# Shaping a minibinder for elongation factor 1-delta

The target, elongation factor 1-delta: MLISPVSSQAVTVQSVKVENGGDDDDDMDLFGSDEEEDEEAERLKEERIAAYAAKKSKKPALIAKSSILLDVKPWDDETDMSKLEECVRSVVADGLLWGQSKLVPVGYGIKKLQIGCVVEDDKVGTDLLEEEITKFEDYVQSVDVAAFNKI

The starting binder, 77 residues long: GESEEYLRILLSIAVDMYDEVRNGEISKEELREYYEEARDIFEDLKEEFEGTDDPEIIFKLDMIETILEYFKEVLNQ

In silico complex, binder last:
């Protein structure tokens, strides 16, 4: 779409003074219409999100929660990473929700399991996760917190 | 930016709703309304962050999607 050039560069709107020398496109260093549409779409998205959040504010999240990304490292390149992941996911606690995971190469044929979770701060801490996960001594060498953010 | 804040907000709401679903505190009718709206918002955010290599953004997107898929399964029961 041409930027809906209602205003600023709008004087060129209907017949945009598009000054593309030999190609079309990249019409407009001065071109504002696409940016106006993108800003309008972004504003509408912001309005939807704000309305959604306000609608849910009647059920406030009084429970503090955090997102945690863990790196779980095996002993060697022969460790069965599918079994390692099963072990990690077998850790269950009130206030713990496991997310998606991926295997990330760390060199020498070894991969680590990077796995995310959400926890209720008053019920689940990183100490609990580390303690429970490292109990799987046949598979897990170490657990590190790669990221920790309140949500 | 603001889109990252909206991602954080959507995750927070999704996790709270996940608790309500697990505790049996929400009707299917109410869950469906929430799910449809949340899915629409999530797809917009997912498109905005398409191609990101920021692991925290990827994690939040994946967590929200995991929760929404769970809701979809509950709704199809």
């Amino acid at each position: 779409m041409l930027i809906s050039p209602v205003s600023s560069q709008a004087v060129t709107v209907q017949s945009v003074k598009v000054e593309n020398g030999g190609d079309d496109d990249d019409d407009m260093d001065l071109f504002g219409s696409d940016e106006e549409e993108d800003e309008e779409a972004e504003r509408l998205k912001e309005e939807r999100i704000a309305a959604y959040a306000a609608k849910k504010s009647k059920k406030p999240a009084l429970i503090a929660k955090s997102s945690i990304l863990l790196d779980v490292k095996p002993w060697d390149d022969e460790t069965d990473m599918s079994k390692l992941e099963e072990c990690v996911r077998s850790v269950v606690a009130d206030g713990l929700l496991w997310g998606q995971s991926k295997l990330v190469p760390v060199g020498y044929g070894i991969k680590k399991l990077q796995i995310g979770c959400v926890v209720e701060d008053d019920k689940v801490g990183t100490d609990l996760l580390e303690e429970e996960i490292t109990k799987f001594e046949d598979y897990v060498q170490s657990v590190d917190v790669a990221a920790f953010n309140k949500i | 930016g603001e889109s990252e804040e909206y991602l954080r907000i959507l995750l927070s709401i999704a996790v709270d709703m996940y608790d309500e679903v697990r505790n049996g505190e929400i009707s299917k009718e109410e869950l469906r309304e929430y799910y449809e709206e949340a899915r629409d918002i999530f797809e917009d955010l997912k498109e905005e962050f398409e191609g990101t290599d920021d692991p925290e953004i990827i994690f939040k997107l994946d967590m929200i999607e995991t929760i929404l898929e769970y809701f979809k399964e509950v709704l199809n029961q």

The binder's three helices meet two kinds of surface. Helices 1 and 2 lie against a target helix, where I49 and Y52 sit among charged side chains. Helices 1 and 3 cover the target's strands, which offer hydrophobic L97 and V118 alongside polar K65, E120 and N149.

Every structure and binding outcome here is computed rather than measured. Each candidate is compared with the parent sequence, the best design so far, and only an improvement is carried forward.

## Helix 1, from end to end

Would you keep the R8W variant or drop it? Drop it, since predicted binding suffers. The binder's R8 rests against I151, the target's last residue, but with tryptophan there the complex has no reliable predicted arrangement. A rigid double ring may fit poorly where a flexible arginine can adapt.

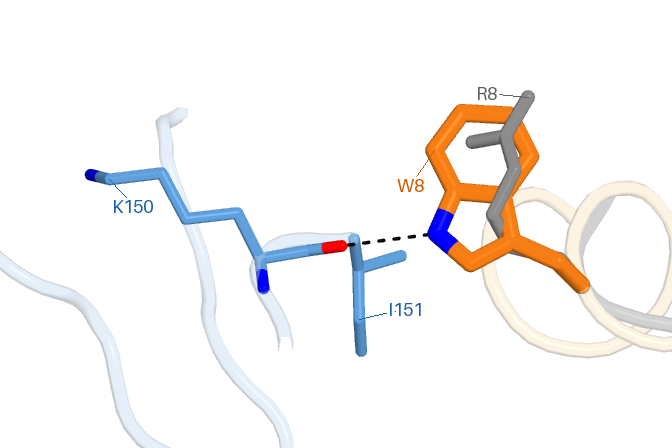
R8W beside target K150 and I151, with the old side chain in gray, the new one in orange and target residues in blue. These views use one predicted model apiece and draw its polar contacts as dashes; the text counts only contacts that most of the models share.

Imagine a binder that differs from the parent sequence only by Y6F. How would its affinity compare? It is predicted to be comparable. The binder's Y6 lies against target E46 and I49, and phenylalanine keeps both while adding E42 and K45. The tyrosine hydroxyl seems dispensable.

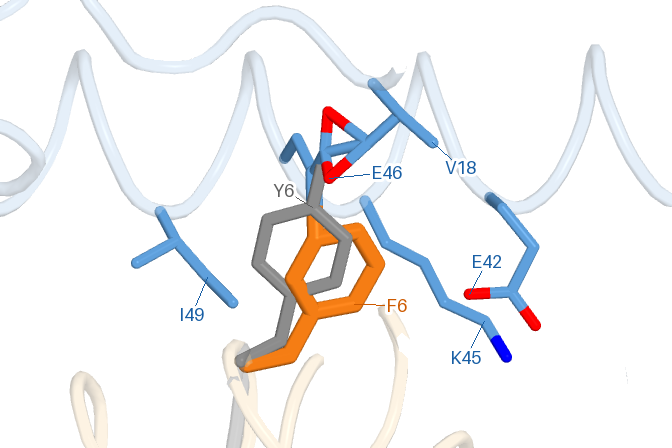
Y6F near target E42, K45, E46 and I49, with the old binder overlaid on the new pose.

How would binding shift if the binder took on S3Q? The prediction is that it probably stays put. Serine has no lasting target contact, while glutamine hydrogen-bonds to target E42. Such a bond may earn little because water can satisfy both partners too.

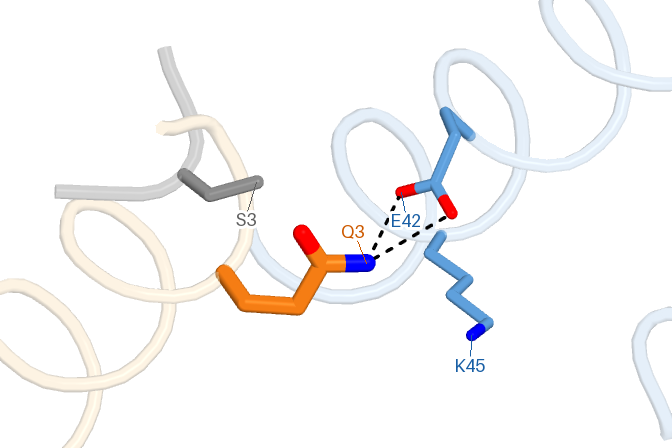
S3Q with target E42 and K45.

Would swapping the parent sequence for the S3D candidate improve our hit? No, it is modelled as a lateral move. Aspartate forms a salt bridge with target K45, and binder Y6 and I9 gain contacts with target K45 and I49, respectively. However, binder D3 and E2 both sit near the target's acidic E42, so repulsion may cancel the gains.

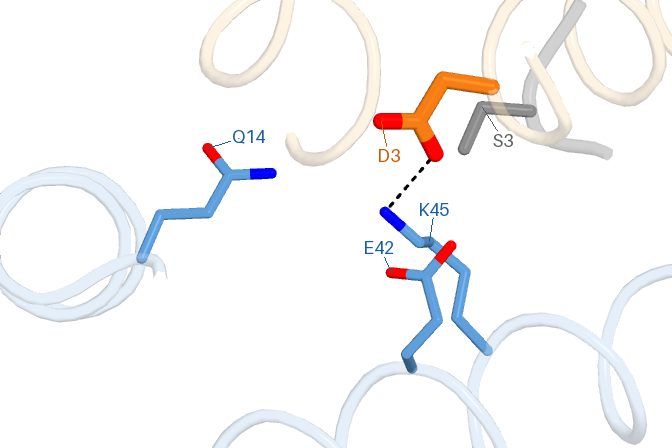
S3D with target Q14, E42 and K45.

## Across the target's strands and helix

Would D19E leave the binder holding the target any differently? Yes, it is predicted to bind more weakly. On helix 1, D19 forms a salt bridge with target K65 but also lies near the like-charged E120. The glutamate candidate cannot be placed with confidence, so it is only an inference that the longer side chain worsens the repulsion.

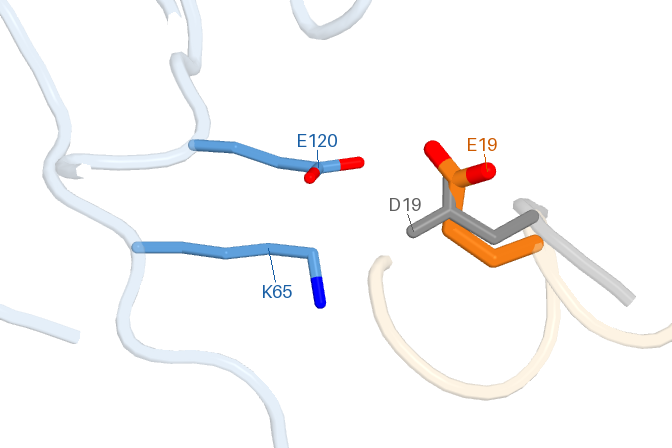
D19E with target K65 and E120.

Does I67H represent an improvement in binding? No, it is a predicted regression. I67, on binder helix 3, makes a hydrophobic contact with target L97, and the histidine version settles into no dependable pose. A polar ring is plausibly a poor partner for leucine.

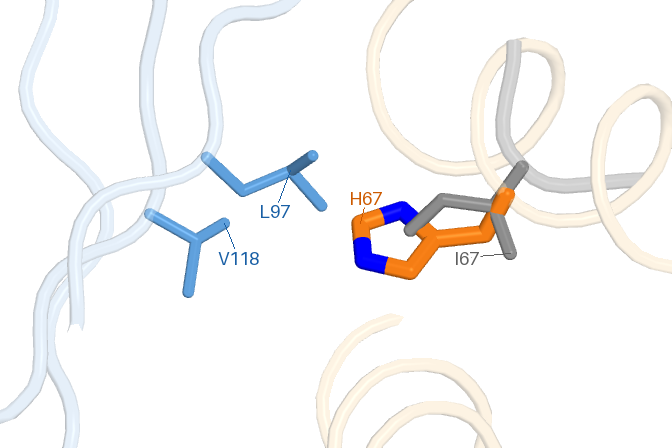
I67H with target L97 and V118.

Would you keep Y34D or drop it? Either way, predicted binding doesn't move, so the parent sequence stays. This helix 2 position trades an aromatic contact with target Y52 for a salt bridge to K56, while binder E30 loses its bridge to target K59. The exchange appears roughly even.

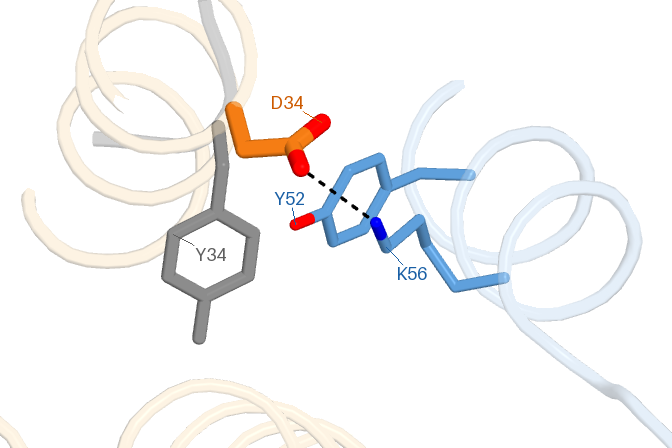
Y34D with target Y52 and K56.

Picture the parent sequence with only E56G changed. How would its affinity compare? It is expected to be lower. On helix 3, E56 touches target A147 and hydrogen-bonds to N149, whereas the glycine candidate has no trustworthy placement. Glycine removes the side chain and tends to loosen helices, and either effect could matter.

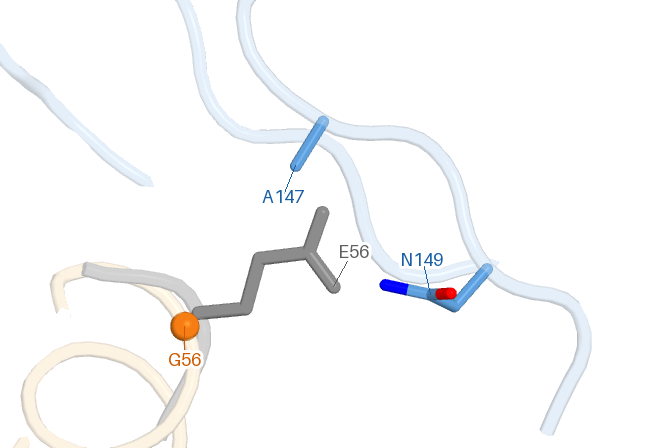
E56G with target A147 and N149.

How would binding respond to E48H? Probably not at all, by prediction. The binder's E48, on helix 2, is attracted to target K45 but close to acidic E42. Histidine gives up both interactions and merely grazes E42, while binder I9 and I41 pick up target I49 and R48, respectively. Losing an attraction along with a repulsion may balance out.

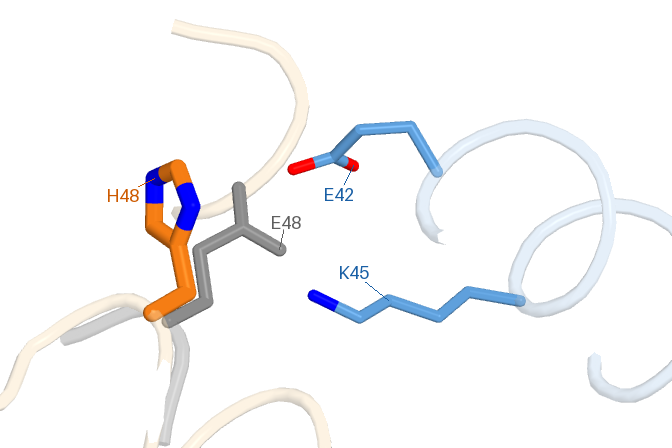
E48H with target E42 and K45.

Would switching to the M63R candidate improve our hit? No, it is a large predicted setback. M63, on binder helix 3, nestles among target L97, W98, G99, C117 and V118. With arginine, no convincing complex emerges, probably because burying a charge in this largely hydrophobic patch is costly.

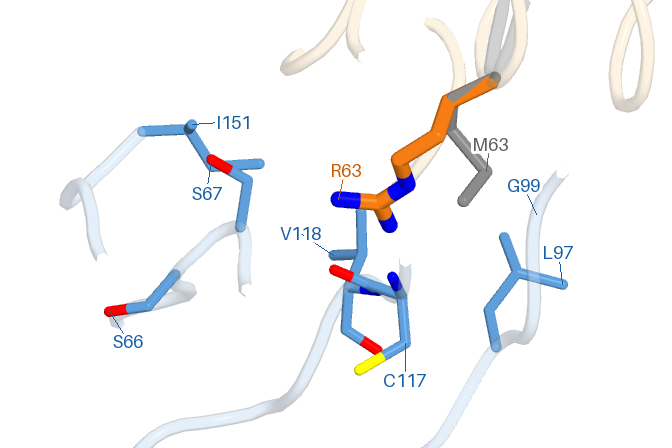
M63R overlaid on the earlier design's pose, with target residues including L97, G99, C117 and V118.

Would E2A make the binder bind any differently? No, the modelled binding is essentially the same. Alanine removes a helix 1 charge near target E46 and only brushes E42. Binder I9 gains contact with target I49, while binder E30 loses its bridge to target K59. Repulsion at this tip seems to cost little.

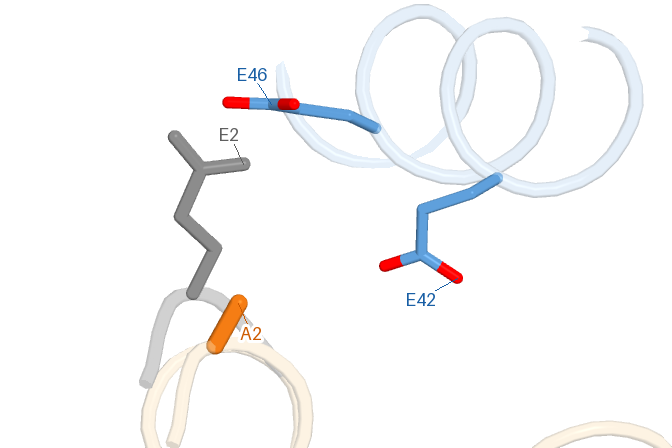
E2A with target E42 and E46.

Is I67Y an improvement in binding? No, the prediction is a step backward. The binder's isoleucine leans on target L97, and tyrosine, like histidine, leaves the pose uncertain. Both rings do worse, which suggests that this spot suits a compact aliphatic side chain.

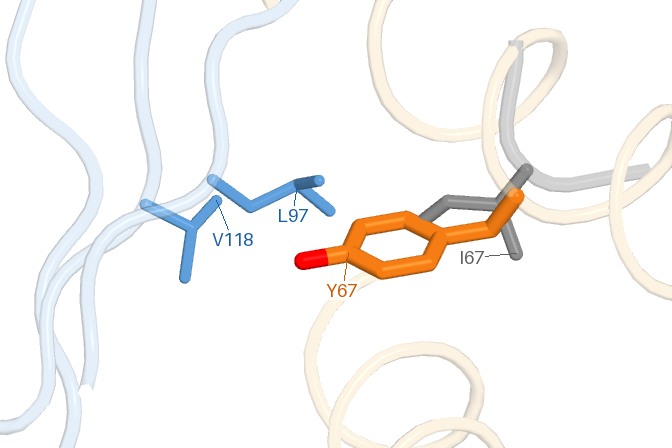
I67Y with target L97 and V118.

## Along binder helices 1 and 2

Would you keep the D19R variant or drop it? Keep it, since predicted binding improves greatly, and it becomes the parent sequence. Aspartate's bridge to target K65 disappears, and arginine only skims target I63 and E120. Binder S12 now hydrogen-bonds to K65, and binder Y6 and F59 gain target A50 and V118, respectively. Meanwhile, binder E30, E56 and F59 lose their respective contacts with target K59, A147 and C117.

Because arginine itself touches so little, the benefit may come from removing negative charge near E120 and letting the interface resettle. That reading also fits D19E, which retains the charge.

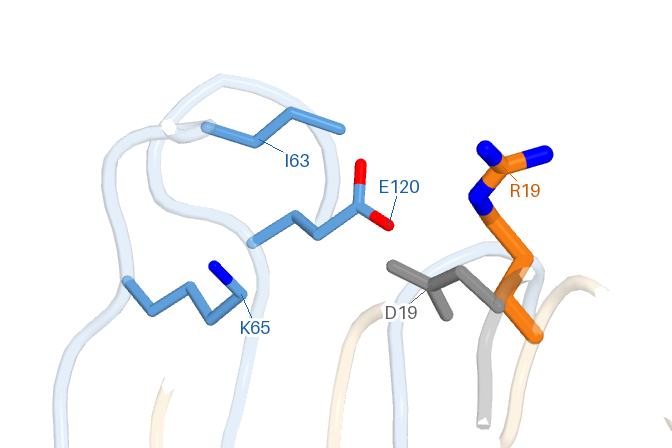
D19R with target I63, K65 and E120.

Imagine adding only E47A to this new parent sequence. How would affinity compare? It is computed to be roughly unchanged. Here E47, on binder helix 2, forms a salt bridge with target K45, and alanine makes no persistent contact. That bridge apparently contributes little.

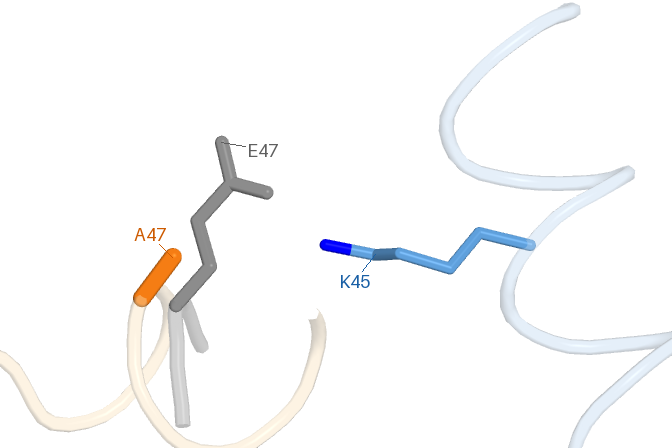
E47A with target K45.

How would binding shift with Y6F, now that R19 is in place? Again, the prediction is that it probably holds steady. In this parent sequence, Y6 lies against target I49, A50 and A53, whereas F6 has no consistent partner. The contacts don't explain why that loss is tolerated.

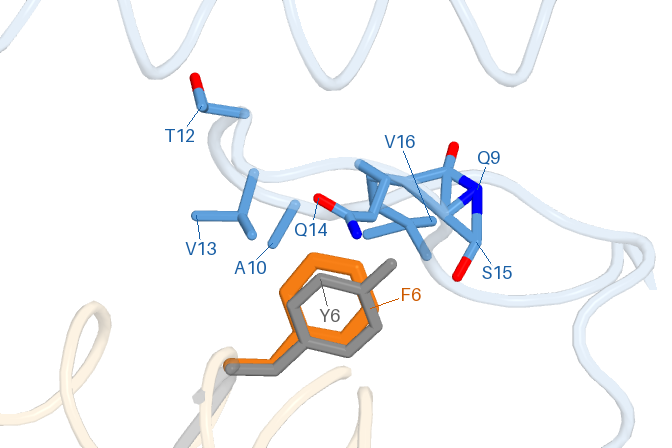
Y6F with target Q9, A10 and T12 through V16, the old binder overlaid on the new pose.

Would trading the parent sequence for the S12T candidate improve our hit? No, it is a sideways step in predicted binding. On helix 1, serine's hydrogen bond to target K65 gives way to glancing contacts with K65 and I151. Binder E48 gains a salt bridge to target K45, which may compensate.

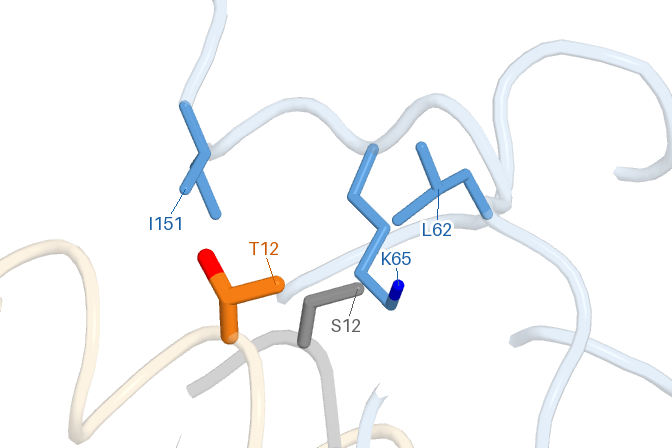
S12T with target L62, K65 and I151.

Would I9M change how tightly the binder holds on? No, essentially no difference is expected. The helix 1 isoleucine touches target A53, while methionine reaches I49 instead, and binder E33 gains a bridge to target K55. One hydrophobic contact seems to stand in for another.

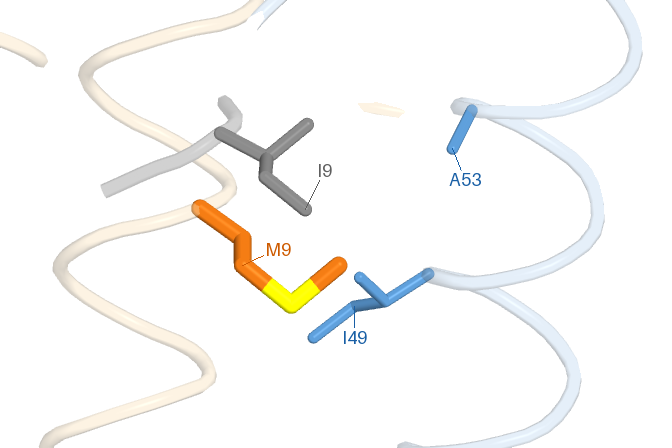
I9M with target I49 and A53.

## Helix 3 against the strands

Does E56T represent an improvement? No, it is a large regression in predicted binding. The binder's E56 sits against target N149, which threonine hardly reaches. Binder Y6 also loses target A50. New contacts from binder R8 to the target's I151 backbone, E48 to K45 and F59 to C117 do not make up the difference. Together with E56G, this suggests that glutamate's reach, charge or helix-forming tendency matters here.

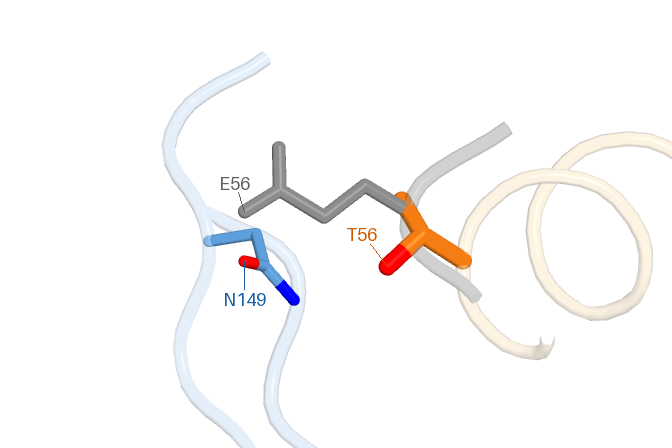
E56T with target N149.

Would you keep the F59L variant or drop it? Keep it, as predicted binding is far stronger, and it becomes the parent sequence. The binder's F59 contacts target S67, G116 and V118. Leucine retains S67 and G116, releases V118, and gains I68 and L69. The smaller, branched side chain may fit the strand surface better than a flat ring does.

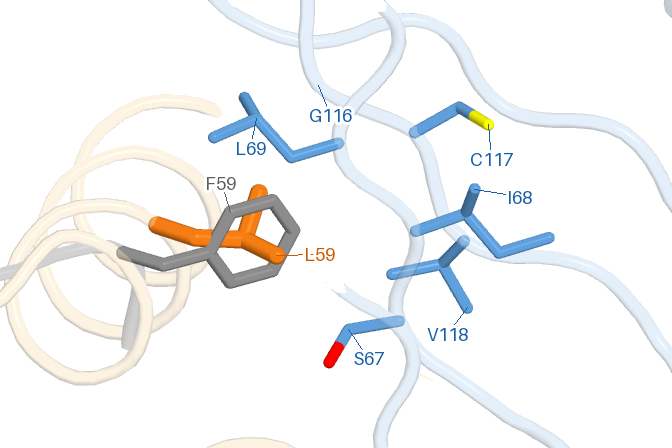
F59L with target S67, I68, L69, G116, C117 and V118.

## The interface as a whole

The best design is D19R+F59L. It is predicted to bind far better than the starting binder, and its interface is modelled with confidence.

Its sequence: GESEEYLRILLSIAVDMYREVRNGEISKEELREYYEEARDIFEDLKEEFEGTDDPEIILKLDMIETILEYFKEVLNQ

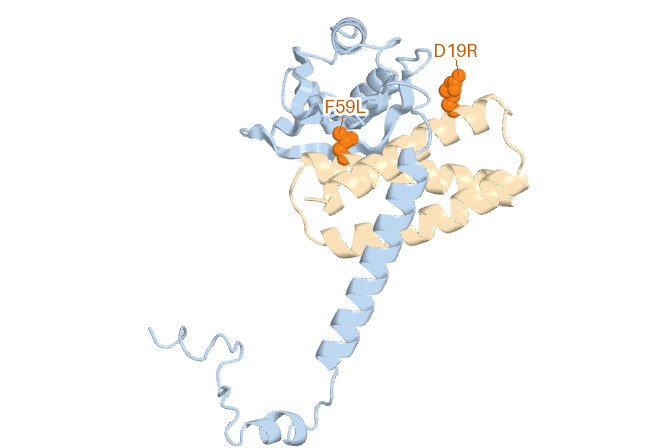
The whole final complex, with the target in pale blue, the binder in pale orange and the D19R+F59L side chains as orange spheres.

The predictions favor a hydrophobic face on binder helix 3, fitted closely to the target's strands. That means leucine at 59 against target S67 to L69, methionine at 63 in the patch around L97 and V118, and isoleucine at 67 beside L97. Flanking this face, they favor glutamate at binder position 56, reaching target N149, and arginine over either acid at 19, near target E120.

Contacts with the target's helix look more forgiving. The binder covers target I49 and Y52 with residues such as I41, but the mutations tried at binder positions 2, 3, 6, 9, 34, 47 and 48 leave predicted binding about level, even when they make or break salt bridges.

The predictions argue against a charge at binder position 63, a ring at 67, a short uncharged side chain at 56, an acid at 19 and tryptophan at 8. For this target, they reward matching shape and charge at the strands more than adding polar contacts along the helix.